Antibody variants against the bacterial toxin MazF

Target, MazF: MKRGEIRTLQADGYASKPRPLVIVQSDAVDRFDSVITCLLTSYDSSDIDTRVRLEPSPENGLNKVSYVMTDKIVTVDRKLLGYQVGVVDDAAMANIGRQLMRVLGLL

Starting antibody Fv, numbered sequentially along each chain: VH: QVQLVQSGAEVKKPGASVKVSCKGSGYTFSRGYMHWVRQAPGQRLEWIGEIILEFGTAKYNQKFKGRVTLTVDISASTAYMELSSLRSEDTAVYYCARNIPYDFDIAGPAIWGQGTLVTVSS VL: DVVMTQSPLSLPVTPGEPASISCRSSQSLVEEDGPIDLNWYLQKPGQSPQLLIYGASSRFSGVPDRFSGSGSGTDFTLKISRVEAEDVGVYYCMQSFESPITFGQGTKVEIK

In silico complex, binder last:
Amino acid sequence: MKRGEIRTLQADGYASKPRPLVIVQSDAVDRFDSVITCLLTSYDSSDIDTRVRLEPSPENGLNKVSYVMTDKIVTVDRKLLGYQVGVVDDAAMANIGRQLMRVLGLL
Amino acid sequence: QVQLVQSGAEVKKPGASVKVSCKGSGYTFSRGYMHWVRQAPGQRLEWIGEIILEFGTAKYNQKFKGRVTLTVDISASTAYMELSSLRSEDTAVYYCARNIPYDFDIAGPAIWGQGTLVTVSS
Amino acid sequence: DVVMTQSPLSLPVTPGEPASISCRSSQSLVEEDGPIDLNWYLQKPGQSPQLLIYGASSRFSGVPDRFSGSGSGTDFTLKISRVEAEDVGVYYCMQSFESPITFGQGTKVEIK
């Protein structure tokens, strides 16, 4: 699993459904059984500066305009991550990185 | 074309077990969830449980826990529902139904099998 | 369990006229920043259920635009703008917000 991959979260919740997420953890940080991610939503978040818009593409595997929610940071057990949907492009990943720093008060 | 084809009708005596199969085609079978739902004559649809096909991990309606087992054989593209200690009240049509793994806004059953009639009679 | 209550349970219709089916849940189905976990199905005579509406208001692939869904919270509605003969059958609402997944009683739509 690498930073920028879009995967499904195969959660253990009621009436489970796959949830898409982006791996945002650095590839250099690989000693843990968990990984740090941001959730995706298809709900229009164009008025929320810290949410990063993704257009659907063959590379990212999305079928709808989606937003990376840097306000929804989730640490998940790697064994709960399902199939790879696709990969976020480098420009979008750089923007996600900037928004994470903003959300976390590091800028 | 996405299809789910179920095994044929079964007639069972009380106390027996039944195992219904559900074979998928026209998609990547291992992606997503398979739901099982039954419908007794003249009754509403009743959810039995779901299995995460990729992991083989099942979750059951508590009403059926202890009597139902959901399994999957990925290499055969087939999911199974086994119901034990059958009673006359278990007479129903049993459906398999899968989610749409590439559309995350669609929760729950989307594509349904044709149904399998299970009759439990003395 | 979340109880799903449909009204009416029987709905005789005249072809070409609109029809409306109500579904009420015993608790809210709305989640922040997520889809509403409410689906509508049609079970035509002798057939398996087929998905019509997901997320309370979104039409599934291949479903005619005469079908529309609306609602939020606990109150949901399925509308058929102009009923056709092929629309007869039993309509079910379903919630997947909370386990177990539960269905309404069904609304039988038939030509009068």

All structures and binding outcomes here are computational predictions, and none comes from an experiment.

1. What does heavy-chain E54K + light-chain F97M do to the starting design's binding? Result: Predicted binding falls sharply. At the start, heavy-chain Glu54 in CDR-H2 rests against target Gly82 and hydrogen-bonds to the backbone of target Tyr83, while light-chain Phe97 in CDR-L3 meets target Tyr14. The variant cannot be placed reliably on the target. Lysine cannot accept a hydrogen bond as glutamate does, which may matter, but either change could be responsible.

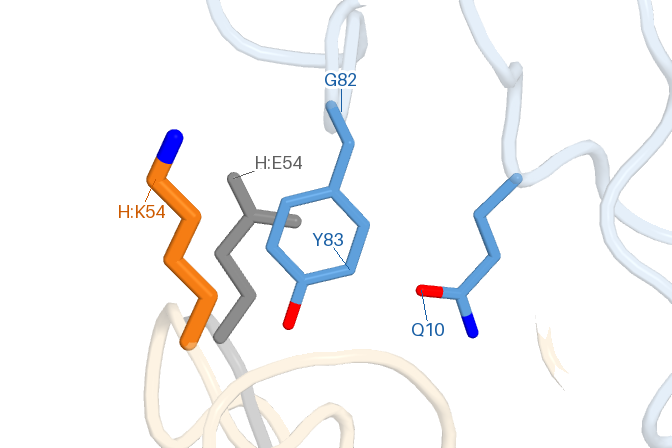
Heavy-chain E54K, with the old side chain gray, the new one orange, and target Gln10, Gly82 and Tyr83 blue. Only one of the repeated predictions is pictured each time, with dashes for its possible hydrogen bonds; the text follows the consensus of the predictions, so the two can differ.

2. Would heavy-chain F55L bind any differently from the starting design? Result: No, the prediction is essentially the same, so the change is set aside. Phe55 in CDR-H2 lies against target Gln10 and Gly82, whereas leucine only grazes target Gln10 and Lys79. Heavy-chain Gly108 and light-chain Ile101 gain contacts with target Ser16, which may offset the lost packing.

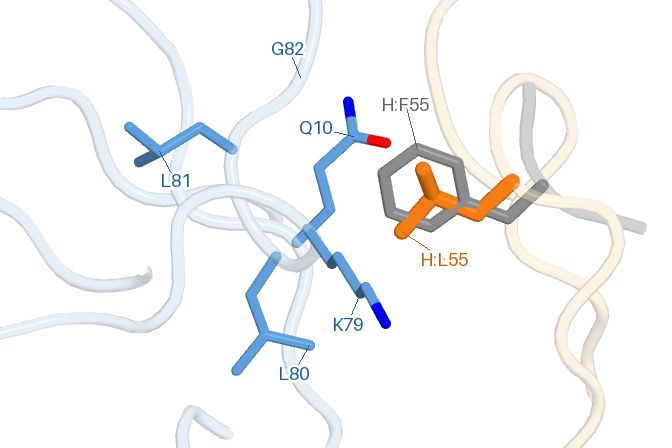
Heavy-chain F55L beside target Gln10 and Lys79 through Gly82.

3. Is heavy-chain A107E one to keep, to cut, or neither? Result: Cut; modelled binding is far worse. Ala107 in CDR-H3 sits against target Lys17, and the variant has no dependable bound arrangement. Glutamate beside lysine looks attractive, but the space may be too tight for a longer, charged side chain.

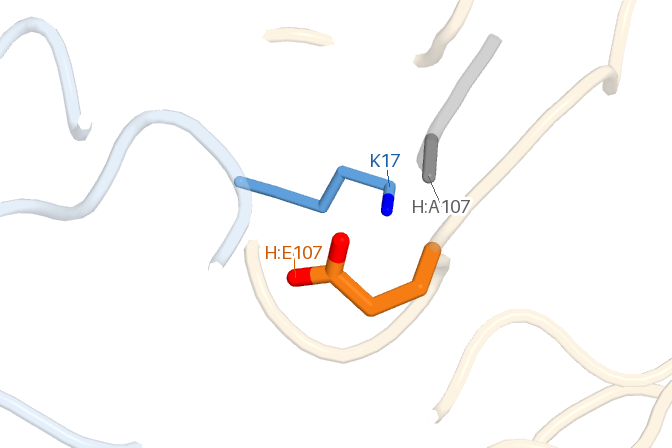
Heavy-chain A107E beside target Lys17.

4. How does heavy-chain R31I + light-chain D37V affect binding? Result: It impairs predicted binding. Heavy-chain Arg31 in CDR-H1 lies against target Tyr83, and light-chain Asp37 in CDR-L1 forms a salt bridge with target Lys17. The new contacts are uncertain. Valine cannot supply that charge pair, a plausible cost that is not separated from the effect of isoleucine.

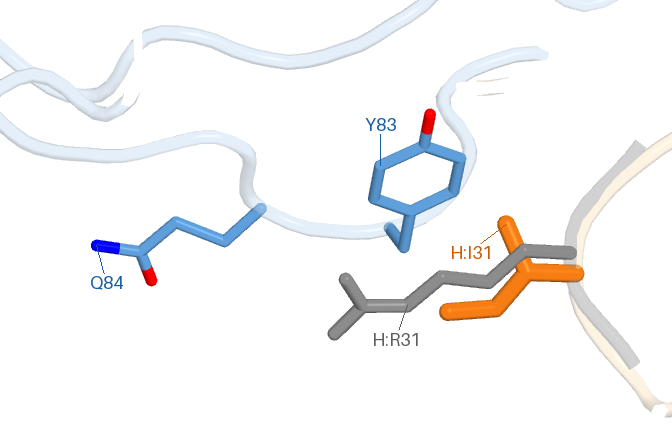
Heavy-chain R31I, overlaid on the earlier design's pose, near target Tyr83 and Gln84.

5. Would heavy-chain Y33I + light-chain S96A bind differently from the starting design? Result: Yes, it is expected to bind more weakly. Heavy-chain Tyr33 in CDR-H1 hydrogen-bonds to target Gln10 and covers target Ser16, Lys17 and Pro18. Light-chain Ser96 in CDR-L3 merely brushes target Tyr14 and Ala15. The tyrosine has more to lose and is the likelier cause, though the changes come together and the variant's placement is unresolved.

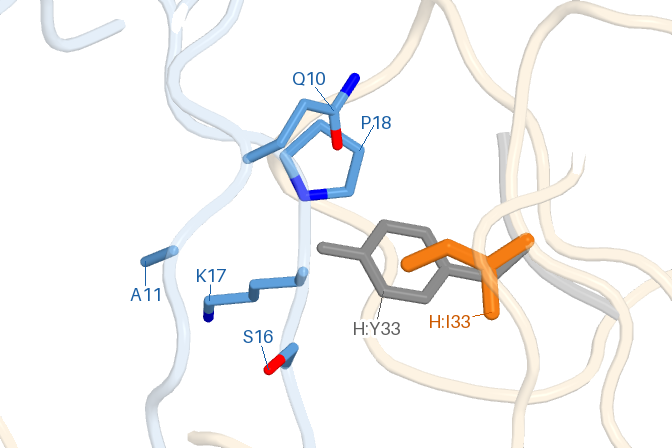
Heavy-chain Y33I, overlaid on the earlier design's pose, near target Gln10, Ser16, Lys17 and Pro18.

6. What is the call on heavy-chain Y33G: keep, cut, or indifferent? Result: Cut; computed binding worsens greatly, and the starting design remains the best design so far. No trustworthy complex emerges, but glycine removes both the ring that covers target Ser16 through Pro18 and the hydroxyl that reaches target Gln10. This single change suggests that Tyr33 is an anchor.

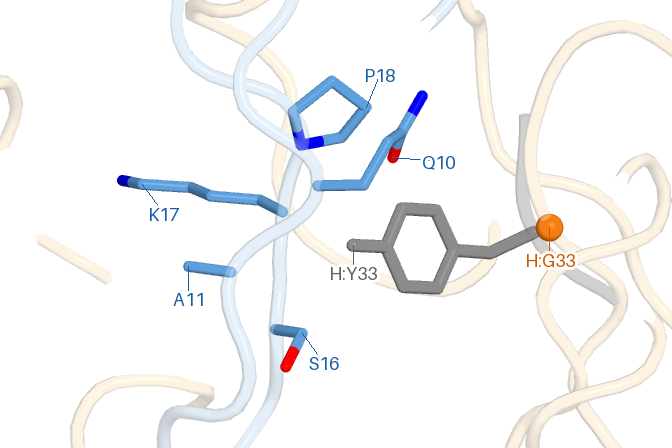
Heavy-chain Y33G, overlaid on the earlier design's pose, near target Gln10, Ser16, Lys17 and Pro18.

7. What does light-chain P35M do to binding? Result: It improves predicted binding and is carried forward. Pro35 in CDR-L1 hardly reaches target Lys17, whereas methionine settles against target Tyr43. A flexible, nonpolar side chain suits an aromatic ring, which probably explains the gain. It comes even though light-chain Asp33 loses salt bridges to target Arg51 and Lys72, while shifting its hydrogen bond with target Thr41 from its backbone to its side chain.

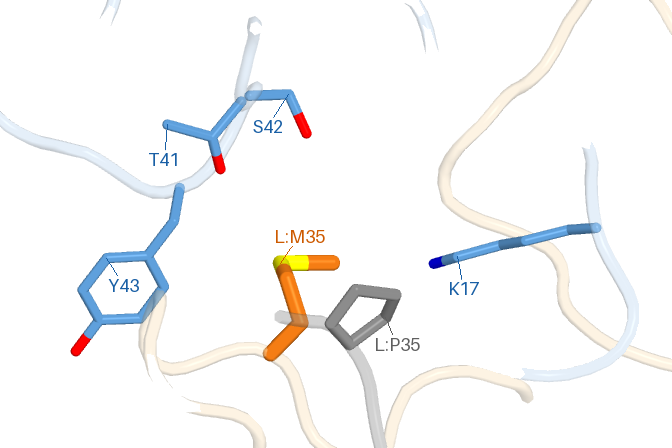
Light-chain P35M among target Lys17, Thr41, Ser42 and Tyr43.

8. Would heavy-chain R31H + light-chain F97L bind differently from the best design so far? Result: Yes, more strongly in the model, and both changes stay. Heavy-chain His31 rests on target Tyr83 as arginine does, and in this background neither residue at light-chain position 97 holds a lasting target contact. Elsewhere, heavy-chain Lys59 gains packing with target Asp12, and heavy-chain Asp105 with target Lys64. The benefit may be indirect and cannot be assigned to either change.

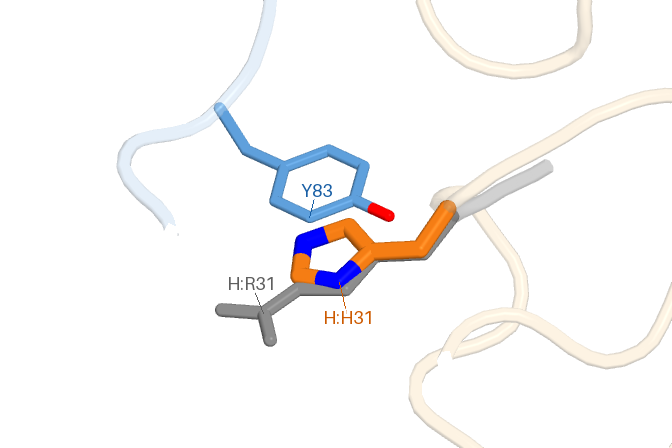
Heavy-chain R31H beside target Tyr83.

9. Is heavy-chain E54N one to keep, to cut, or neither? Result: Cut; predicted binding is much weaker. Glu54 here hydrogen-bonds to target Gln10 and the target Tyr83 backbone, and presses against target Gly82 and Tyr83. Asparagine only skims these residues, and a new contact between heavy-chain Phe55 and target Lys79 does not compensate. The site appears to need glutamate's reach, its charge, or both.

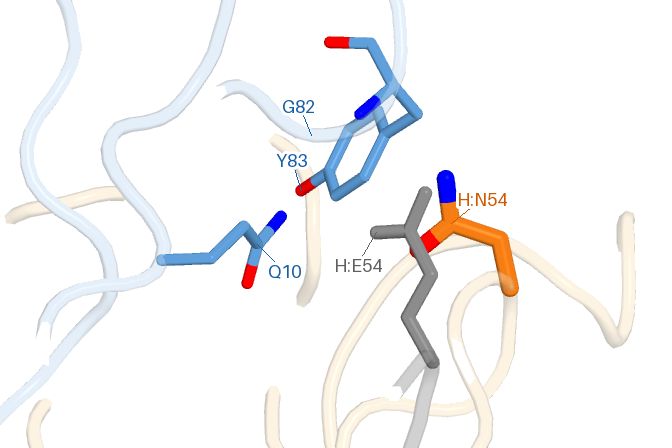
Heavy-chain E54N near target Gln10, Gly82 and Tyr83.

10. How does heavy-chain F55Y + K59H affect binding? Result: It has little predicted effect and is not retained. In CDR-H2, Tyr55 trades phenylalanine's contact with target Leu80 for packing against target Gln10 and hydrogen bonds to the target backbone at Lys79 and Leu81. His59 leaves target Asp12 for target Gly13 and Tyr14. Losses elsewhere, including hydrogen bonds to target Asn63 and Thr41, may cancel these gains.

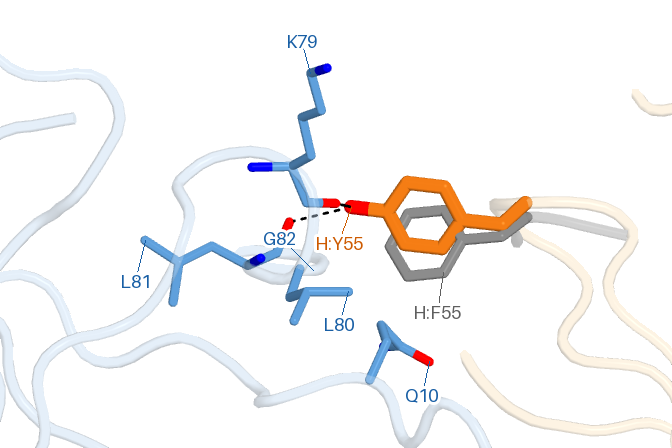
Heavy-chain F55Y beside target Gln10 and Lys79 through Gly82.

11. Would heavy-chain H31R + light-chain D37P bind differently from the best design so far? Result: Yes, it is computed to bind more weakly, so the pair is dropped. Heavy-chain position 31 still meets target Tyr83, while light-chain Pro37 loses aspartate's faint contact with target Ala15 and Lys17. Such small differences explain little. Proline may distort CDR-L1, or histidine may suit target Tyr83 better than arginine does.

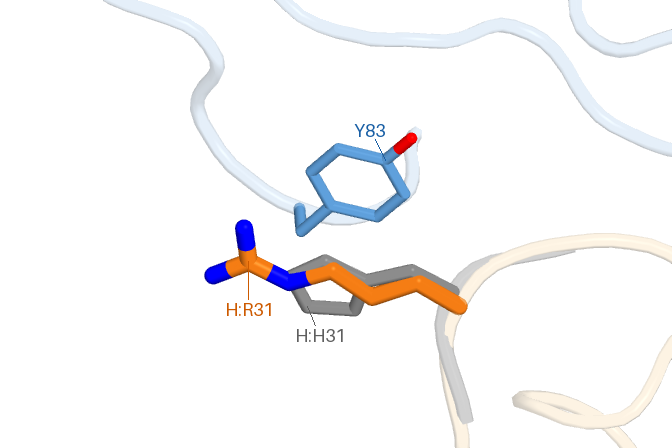
Heavy-chain H31R beside target Tyr83.

12. What is the call on heavy-chain E54M + light-chain S96T: keep, cut, or indifferent? Result: Cut; modelled binding drops steeply. Heavy-chain Met54 preserves the packing against target Gly82 and Tyr83 but loses glutamate's hydrogen bonds, and contacts with target Leu80 and Asp12 also disappear. Light-chain Thr96, like serine, scarcely meets the target. Alongside E54N, this suggests that heavy-chain position 54 needs both length and polarity, although threonine may share the blame.

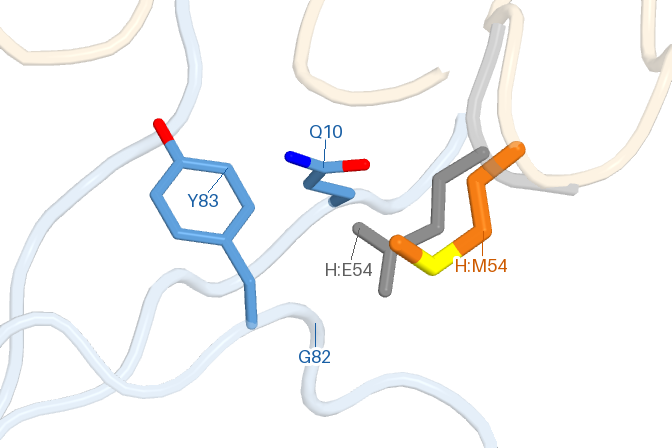
Heavy-chain E54M near target Gln10, Gly82 and Tyr83.

13. What does light-chain E32G do to binding? Result: Predicted binding stays about level, and the change is left out. Glycine gives up the salt bridge between Glu32 in CDR-L1 and target Lys72, and heavy-chain contacts with target Leu80 and Asp12 lapse. That bridge seems to contribute little, as is common for charge pairs that compete with water.

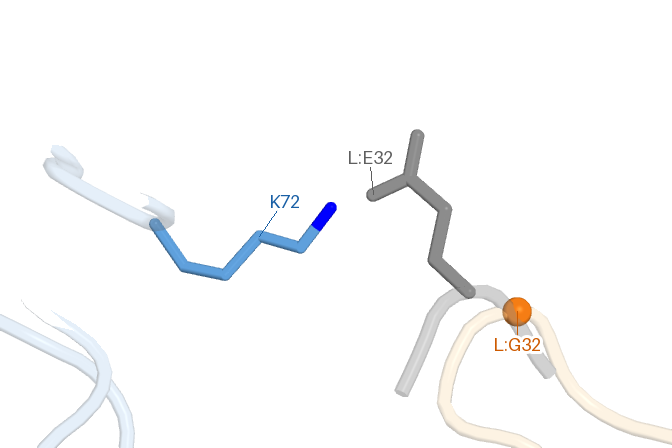
Light-chain E32G beside target Lys72.

14. Would heavy-chain H35Q + F104M bind differently from the best design so far? Result: Yes, far more weakly by prediction, so neither change stays. Phe104 in CDR-H3 nestles among target Thr8, Pro18, Pro20 and Val85. Of these, methionine keeps only Pro20, while adding contact with target Ser42 and a hydrogen bond from its backbone to target Lys17. Position 35 in CDR-H1 just brushes target Ser16 either way. Losing a broad ring from this largely nonpolar patch is the likelier cause, though it is not tested alone.

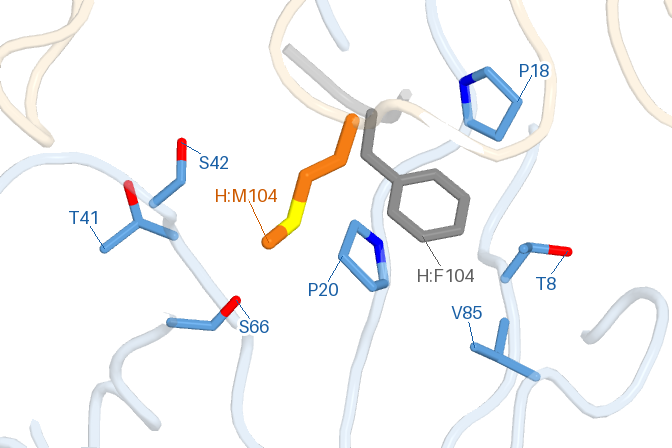
Heavy-chain F104M among target Thr8, Pro18, Pro20, Ser42 and Val85.

15. Is heavy-chain G32L + light-chain E32D a pair to keep, to cut, or neither? Result: Keep; computed binding improves. Heavy-chain Gly32 in CDR-H1 grazes target Gln10 and light-chain Glu32 pairs with target Lys72, yet neither replacement touches the target consistently. The contacts do not explain this gain.

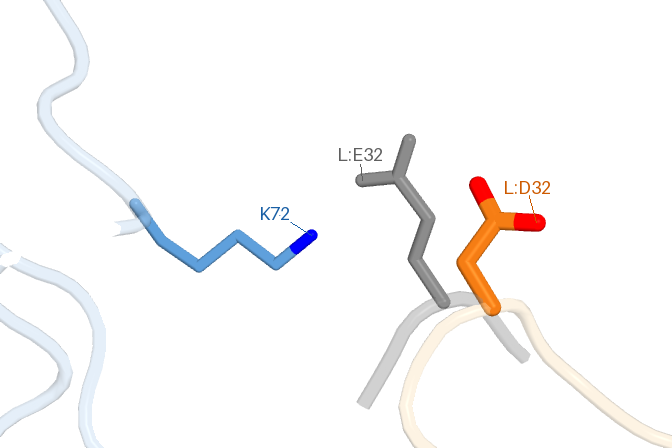
Light-chain E32D beside target Lys72.

16. How does light-chain S96G affect binding? Result: It improves predicted binding and is retained. Ser96 only skims target Ala15 and Ser16, whereas Gly96 forms a backbone-to-backbone hydrogen bond with target Ser16. Light-chain Ile101 also closes against that residue, while heavy-chain Phe55 leaves target Leu80. Removing the side chain may let CDR-L3 approach more closely, something alanine and threonine would not offer.

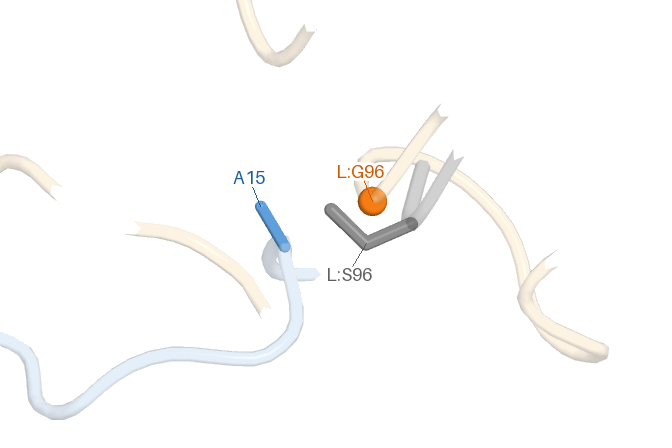
Light-chain S96G beside target Ala15.

The best design overall carries heavy-chain R31H + G32L and light-chain E32D + P35M + S96G + F97L. It is predicted to bind far better than the start, with a confidently modelled interface.

Its sequence: VH: QVQLVQSGAEVKKPGASVKVSCKGSGYTFSHLYMHWVRQAPGQRLEWIGEIILEFGTAKYNQKFKGRVTLTVDISASTAYMELSSLRSEDTAVYYCARNIPYDFDIAGPAIWGQGTLVTVSS VL: DVVMTQSPLSLPVTPGEPASISCRSSQSLVEDDGMIDLNWYLQKPGQSPQLLIYGASSRFSGVPDRFSGSGSGTDFTLKISRVEAEDVGVYYCMQGLESPITFGQGTKVEIK

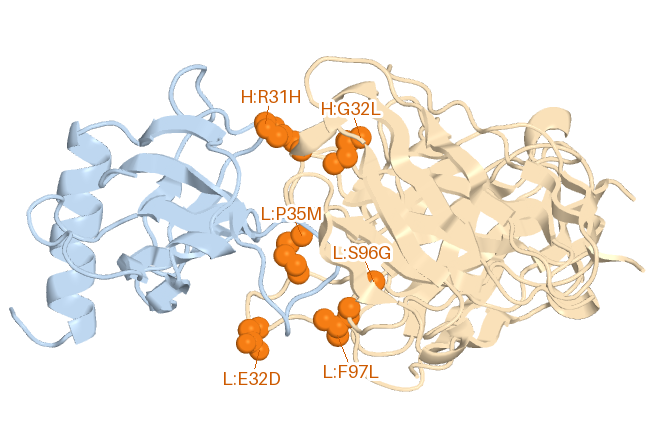
The whole final complex, with the target pale blue, the binder pale orange and side chains that differ from the start as orange spheres.

What does MazF want from a binder? On the heavy chain, the predictions favor tyrosine at 33 over target Ser16 through Pro18, glutamate at 54 reaching the target Tyr83 backbone, and a small residue at 107. They probably also favor phenylalanine at 104 against the nonpolar patch around target Pro20. Heavy-chain Asp103 and Asp105 pair with target Lys64 in both the starting and final designs, though neither is varied.

On the light chain, the predictions favor methionine at 35 against target Tyr43 and glycine at 96 beside the target Ser16 backbone. Light-chain Glu31 and Asp37 supply negative charge to the patch formed by target Lys17 and Arg19, and both designs that replace Asp37, each with another change, fare worse.

The predictions argue against stripping the aromatic anchors, giving up the hydrogen bonding of heavy-chain Glu54, or placing glutamate at heavy-chain 107 just because a target lysine is near. Heavy-chain 55 and light-chain 32 are more forgiving, and a salt bridge to target Lys72 appears dispensable.